An arginine at the end of a β-strand marks this site on a condensation domain-containing protein from Bacteroidota. The strand offers backbone hydrogen bonds to a partner, and a neighboring helix presents a mixture of polar and hydrophobic side chains. The structures and outcomes described here were computed, and no affinity was measured.

Target sequence: YELSPLQEGMYYHWLAEGSSSLYCEQTSYRVRAETLDIEVLKGAYDQLTARHAVLRTSFSNDYAGRSLQIVRKEVPGNFSYEKLDREAEQQAQVALIRKQDRGRGFDLSRGSQMRLHVIDLSAGEYEFIWSHHHILMDGWCTSVLINDFNELLSAAIRGSTADLPPVMPYSDYIKWLKAIDRERS

Starting minibinder of 66 residues: SRRPVIAELFLRSPSGEVEPWILIFPDVSDEALRASIAEYRREARRRGGELEVYVRLADGRRFRLR

The two are predicted to dock like this:
């Protein structure tokens, strides 16, 4: 697929600057559950990635020098997990991890342009840290992806299957995105 | 009716801004969930704000809990 003018600008900036954190956004919140199994978390994230083509899209130049976005059949999940000790400095440690995560960019030529990092705070408390590159979300709502993950995770915790509506085909999303960019240009 | 499977807790600041704060995946009784919500409501008030709670049922219905 072709890039929109806005996507193209972000892609060429990334080519010039490498793994810059410019155009990256982070959202975090606390999660309370009894013990969450790391394999349950990873499985829910894998289902999210399989469900949403935008999470499997990368960017490259073709042999004609044109910028293209490529929907991959499979990508490595951008899910990570760590456990903190039950120390008095947990808030400071979480803040440091969030800051370090904000300093990381994305490799637009590979994998997903969104990631989830889960911090296990013990005693059924977790911090979910979502990060994404804006090239993924020019007109696509991040809240849809996060809400779908919460549904997939809830179903996995209960040992059931999430009943989610069909996902918009990525081709329809690209058509919509091009129409918005023409209005802005 | 059916038990909540997700509780979404938002913090409303004194300025009226609302942001996601706590997500609960309840594995225990409705009493335990209500007790947890009450604790977060007290904490929201200590911060000068208010708690907004939305629950989701297994059938997908979502509504605000008063």
């Amino acid at each position: 697929y072709e890039l929109s003018p806005l996507q193209e600008g972000m892609y060429y900036h990334w080519l010039a600057e490498g793994s810059s954190s410019l155009y990256c956004e982070q959202t975090s919140y606390r999660v309370r559950a009894e013990t969450l199994d790391i394999e349950v978390l990873k499985g829910a994230y894998d289902q999210l990635t399989a469900r949403h083509a935008v999470l499997r899209t990368s960017f490259s130049n073709d042999y004609a020098g044109r910028s293209l976005q490529i929907v991959r059949k499979e990508v490595p999940g951008n899910f990570s997990y760590e456990k903190l000790d039950r120390e008095a400095e947990q808030q400071a440690q979480v803040a440091l991890i969030r800051k370090q995560d904000r300093g990381r960019g994305f490799d637009l030529s590979r994998g997903s342009q969104m990631r989830l990092h889960v911090i296990d705070l013990s005693a059924g408390e977790y911090e979910f840290i979502w990060s994404h590159h804006h090239i993924l979300m020019d007109g696509w709502c991040t809240s849809v992806l996060i809400n779908d993950f919460n549904e997939l995770l809830s179903a996995a915790i209960r040992g059931s299957t999430a009943d989610l509506p069909p996902v918009m085909p990525y081709s329809d999303y690209i058509k919509w995105l091009k129409a918005i960019d023409r209005e802005r240009s | 009716s059916r038990r909540p499977v997700i509780a979404e807790l938002f913090l409303r600041s004194p300025s009226g801004e609302v942001e996601p704060w706590i997500l609960i995946f309840p594995d225990v009784s409705d009493e335990a969930l209500r007790a947890s919500i009450a604790e977060y409501r007290r904490e929201a008030r200590r911060r000068g704000g208010e708690l907004e709670v939305y629950v989701r049922l297994a059938d997908g219905r979502r509504f605000r809990l008063r």

In the starting model, the binder's second strand paired with the target's, W21 bonding to the backbone of R30, L23 to R30 and R32, and F25 to R32. The binder's V5, I6 and R56 met the target helix. Each variant was made from the best design so far and compared with it.

F25E/V28Y was predicted to diminish binding greatly, and gave no reliable pose. The binder's F25 had rested against target V31, N150, L153, S154 and I157, whereas its loop residue V28 only grazed E34. Putting a charge on that largely hydrophobic patch was probably costly, although the tyrosine may have contributed.

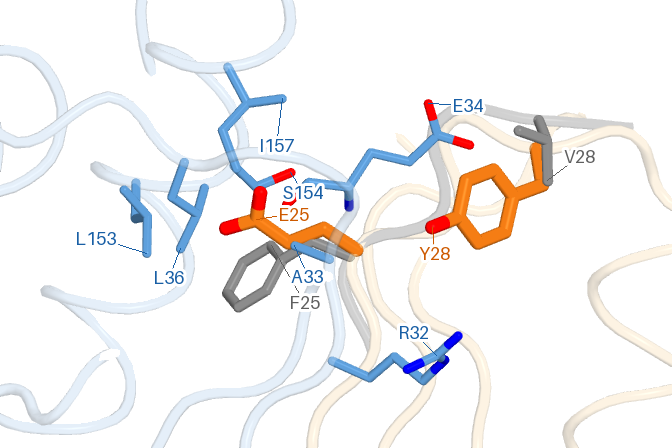
F25E/V28Y laid onto the earlier pose near target E34, L153 and I157, with old side chains gray, new ones orange and target residues blue. Only one of the repeated predictions is pictured each time, with dashes for its possible hydrogen bonds; some don't hold up in repeat predictions, and the text doesn't count them.

I22F/L23Y, both in the second strand, left predicted binding about the same. F22 lay against target R30 as isoleucine had. Y23 kept the backbone bonds and the contacts with target Y29 and N150 but lost V31, while small gains appeared at A33 and R158. Both rings seemed to be accommodated, and neither was kept.

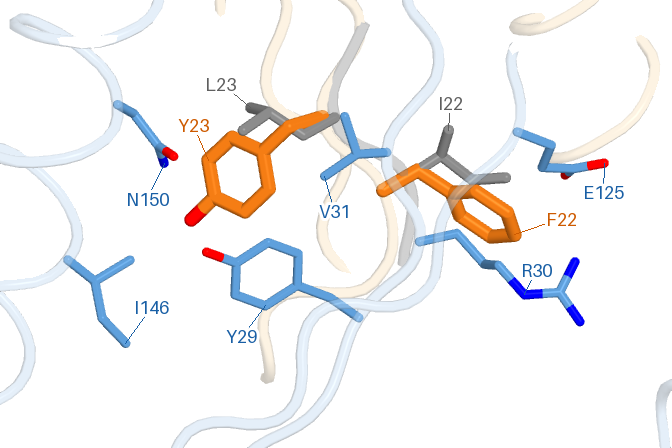
I22F/L23Y beside target Y29, R30, V31 and N150.

With I6Y/A58W, predicted binding diminished. In the first strand, I6 had fitted against target N150, E151 and S154; tyrosine retained only N150, and the binder's V5 lost its packing on R158. The loop tryptophan hardly reached R158, much like the alanine before it. These changes suggest that branched isoleucine suited the helix better than a flat ring.

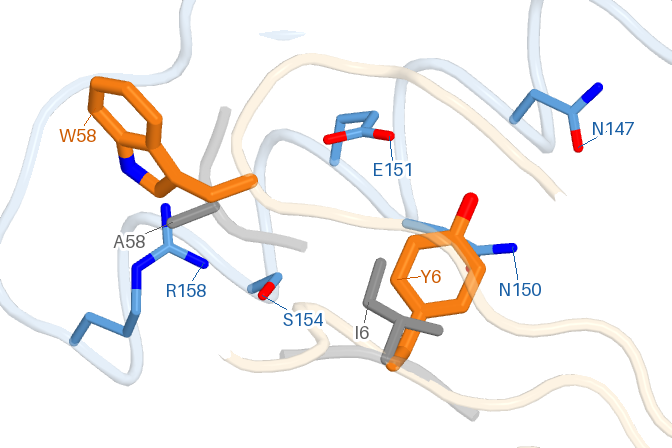
I6Y/A58W near target N150, E151, S154 and R158.

W21D/F25Y was predicted to diminish binding sharply, leaving no trustworthy placement. The binder's W21 had contributed a backbone bond to target R30, and aspartate is a poor strand former. Tyrosine at 25 added a hydroxyl where the target offered mostly hydrocarbon. Either could have been responsible.

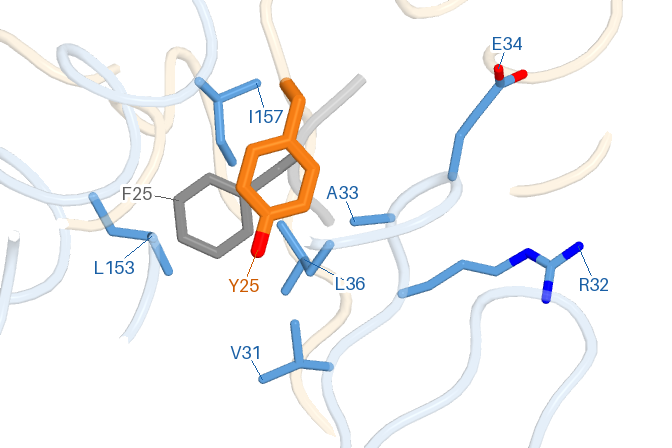
F25Y laid onto the earlier pose among target V31, L36, L153 and I157.

A large loss of binding was also predicted for F25K/R56E, whose position on the target was uncertain. Lysine brought a charge to the hydrophobic patch. In the binder's third strand, glutamate replaced an arginine that had formed a salt bridge with target E151, potentially turning attraction into repulsion.

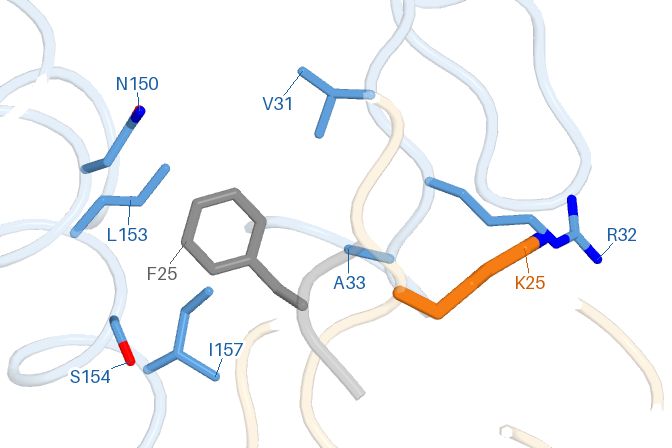
F25K laid onto the earlier pose near target V31, L153 and I157.

L23Q/D27K made little difference to predicted binding. Q23 preserved the strand pairing and the contact with target Y29, lost V31 and formed a hydrogen bond to N150. In the binder's loop, K27 removed a like-charge pairing with target E34. Any benefit may have been offset, since the binder's V5 lost its bond to S154 and I22 its packing on R30. The starting design was retained.

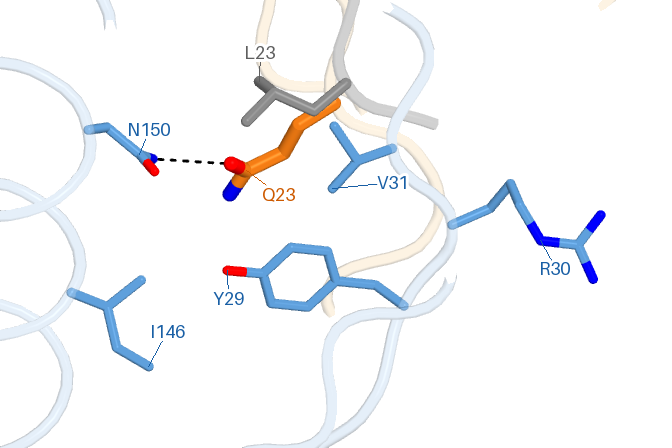
L23Q beside target Y29, V31 and N150.

V5R/P20R was predicted to diminish binding. In the first strand, V5 had packed against target R158 and bonded through its backbone to S154. Arginine gave up both, gaining a salt bridge to E151 but lying near the positive R158. R20, unlike the proline, contacted target Y29 and paired with R30. The pose shifted and the strand contacts rearranged, so the new bonds may have come at the expense of overall fit.

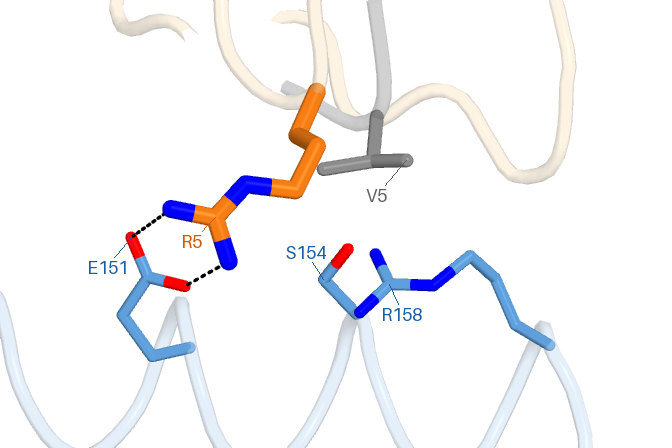
V5R near target E151, S154 and R158.

For F25Y/R56Y, the prediction was greatly diminished binding without a dependable pose. The variant again directed a hydroxyl toward the hydrophobic patch, and it also removed the charge that had paired with target E151. The two effects could not be separated.

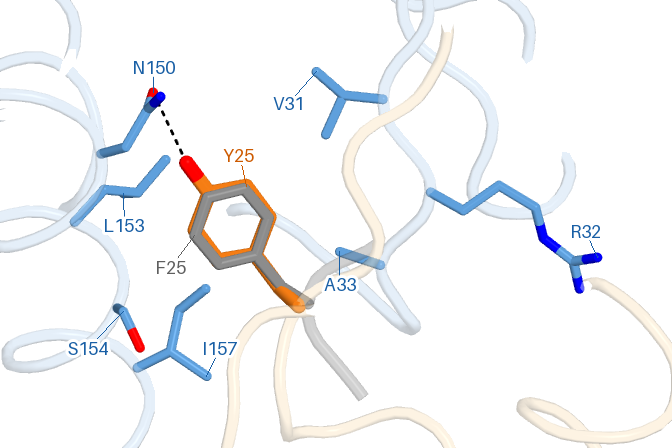
F25Y among target V31, A33, L153 and I157.

E8L/R56Y was likewise predicted to diminish binding severely, and could not be placed with confidence. The binder's E8, in the first strand, had only brushed target N147. Because F25 was intact, the loss pointed to a hydrophobic leucine beside that polar residue, a bulky ring facing E151, or both.

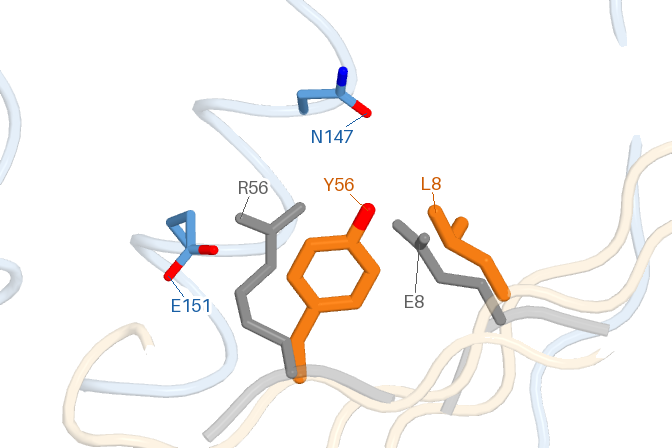
E8L/R56Y laid onto the earlier pose near target N147 and E151.

Predicted binding fell steeply with W21N/I24E, and no convincing pose emerged. The binder's I24 had packed against target R32. Glutamate might have attracted that arginine, but both substitutions replaced good strand formers with poorer ones, which may have unsettled the pairing edge.

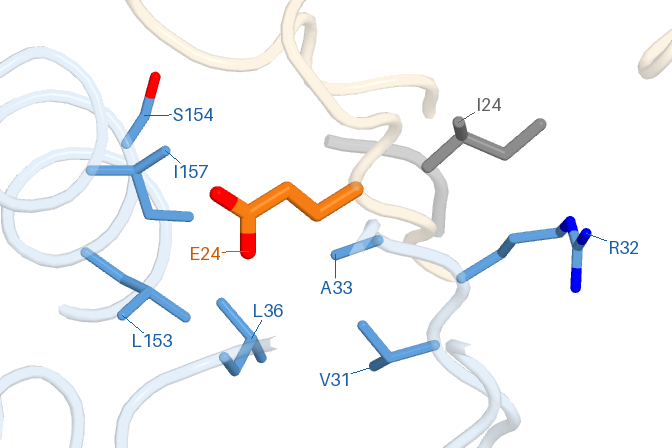
I24E laid onto the earlier pose near target V31, R32 and A33.

E8D/F25R was predicted to diminish binding markedly, again without a reliable model of the complex. Aspartate shortened a side chain that had scarcely met target N147. The likelier cause was arginine at 25, long and charged where phenylalanine had covered target V31, L153 and I157.

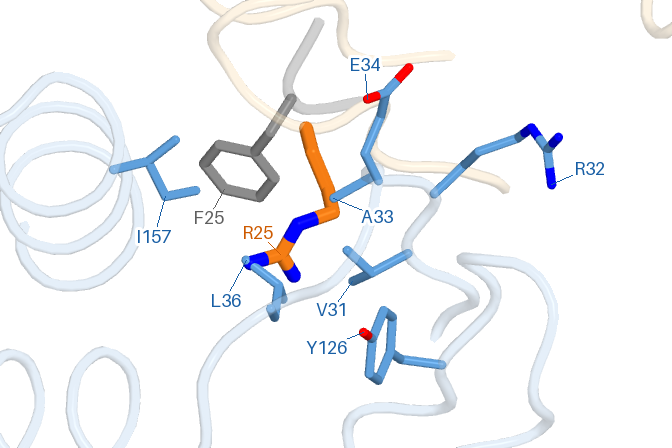
F25R laid onto the earlier pose near target V31, L36 and I157.

I24V/R56A left predicted binding essentially unchanged and was not kept. The shorter V24 only skimmed target R32, while Y40 in the binder's helix gained a hydrogen bond to it. A56 gave up the salt bridge to target E151. That bridge therefore seemed dispensable here, and its loss alone was an unlikely explanation for the earlier results with glutamate or tyrosine at 56.

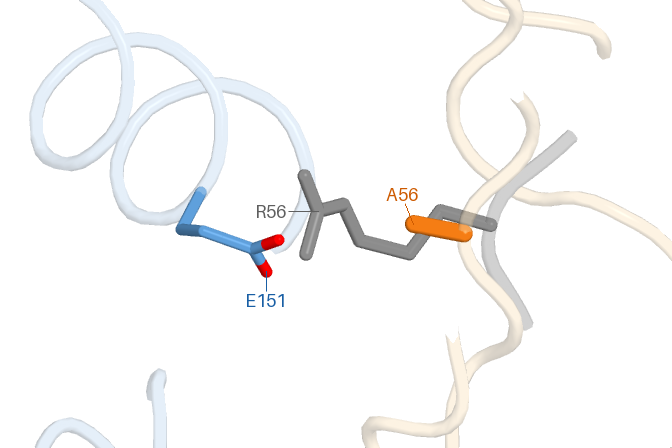
R56A opposite target E151.

V5Y/F25Y brought a large predicted drop in binding and no credible pose. It placed one bulky ring by target R158 and another at the hydrophobic patch. Tyrosine at 25 had now accompanied a severe loss with three different partners, suggesting that its added length or polarity was poorly tolerated.

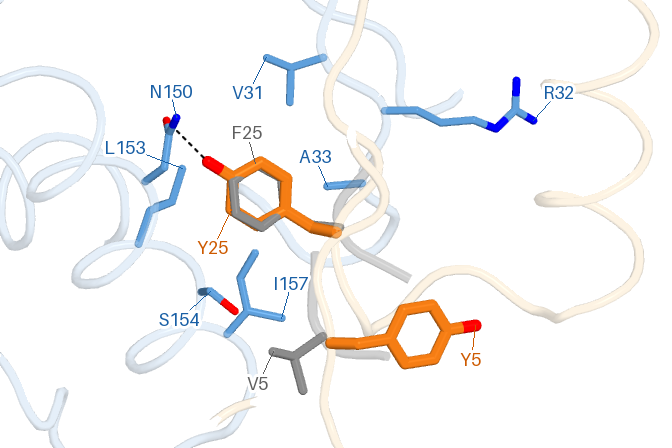
V5Y/F25Y, with target V31, N150, L153, S154 and I157 drawn.

F25L/R56K was predicted to boost binding and became the best design so far. L25 kept the backbone bond to target R32 and the contacts with V31, L153 and I157, but exchanged the polar N150 and S154 for the hydrophobic A33 and L36. The binder's P26 now settled against target S154, I157 and R158, and K56 preserved the salt bridge to E151. A smaller hydrophobic side chain plausibly let the strand end sit closer, though leucine was not tested alone.

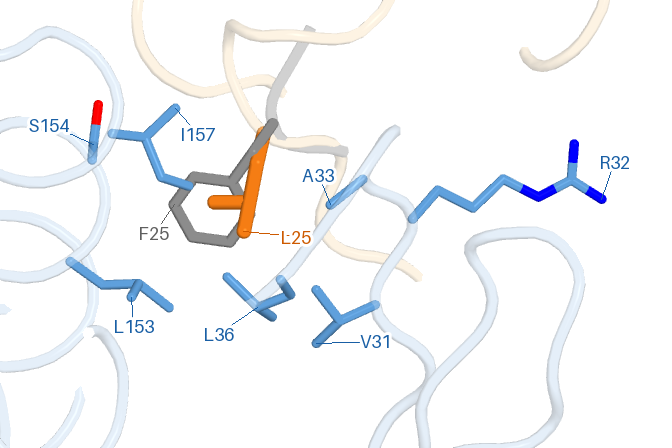
F25L among target V31, A33, L36, L153 and I157.

On this new background, E8N/L23W was predicted to diminish binding greatly. N8 had no lasting contact with the target, and the binder's I6 lost N150. Yet W23 kept leucine's backbone bonds and its contacts with target Y29, V31 and N150, and the binder's R62 gained a salt bridge to E151. Tryptophan may have crowded the space between strand and helix, but the contacts did not explain so large a loss.

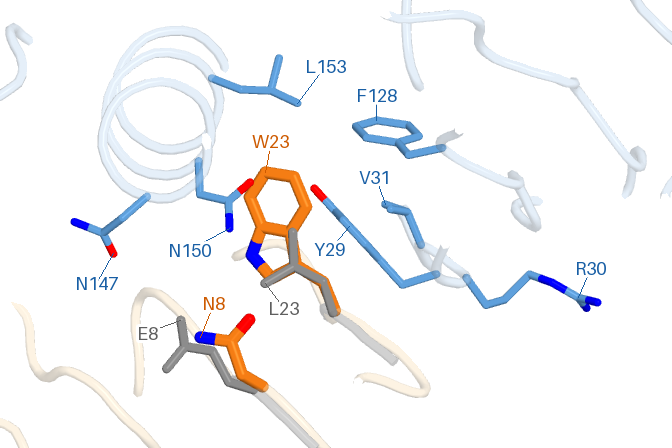
E8N/L23W near target Y29, V31, N147 and N150.

E8Q/W21V, also made from the F25L/R56K design, was predicted to boost binding and was kept. The neutral Q8 lightly touched target N150 as well as N147. V21 maintained the backbone bond to target R30. The binder's P20 gained contact with Y29 and its V28 with R32, while I24 lost R32. Valine favors strands, unlike the aspartate and asparagine tried at 21, and may have steadied the pairing, but the gain could not be assigned to either substitution.

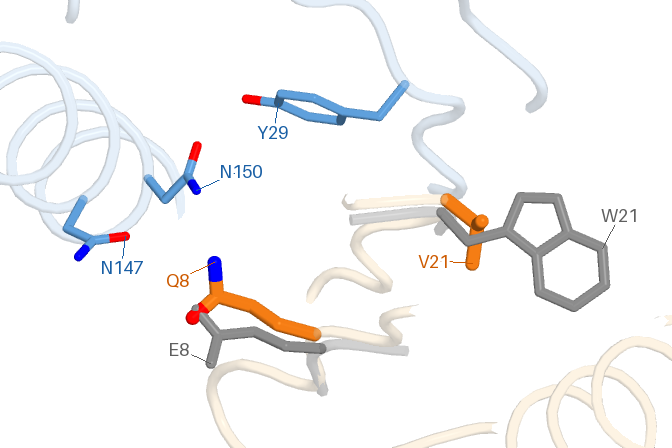
E8Q/W21V near target Y29, N147 and N150.

The best design overall thus carried E8Q/W21V/F25L/R56K. It had a confidently modelled interface and was predicted to bind far better than the starting design.

Final sequence: SRRPVIAQLFLRSPSGEVEPVILILPDVSDEALRASIAEYRREARRRGGELEVYVKLADGRRFRLR

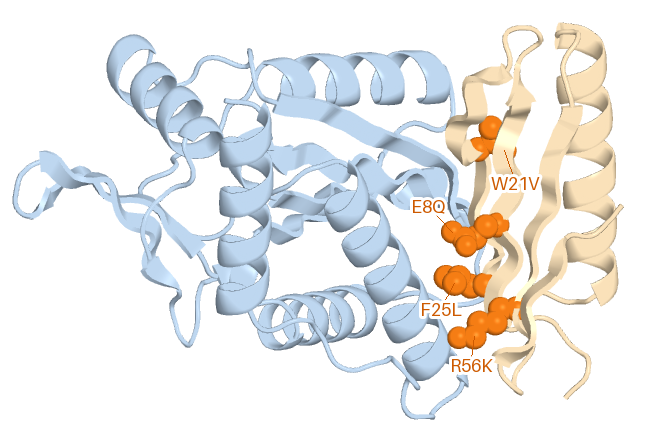
The final complex, with the target pale blue, the binder pale orange and the side chains that differ from the start as orange spheres.

For this target, the predictions favored a binder strand paired with R30 and R32 through the backbone of positions 21, 23 and 25. Position 21 did well with a strand-forming valine, and 23 with leucine against target Y29, V31 and N150, although tyrosine and glutamine were tolerated there. Position 25 favored a compact hydrophobic side chain against target V31, A33, L153 and I157, with the following loop close to the target. Along the target helix, the preferred design kept branched V5 and I6, a neutral glutamine at 8 and a lysine at 56, whose salt bridge to E151 appeared optional.

Since substitutions were tested in pairs, the warnings are inferences. The predictions argued most consistently against a charge or tyrosine at binder position 25. They also disfavored variants with aspartate or asparagine at 21, tryptophan at 23, glutamate at 24, large side chains at 5 or 6, leucine, aspartate or asparagine at 8, and glutamate or tyrosine at 56.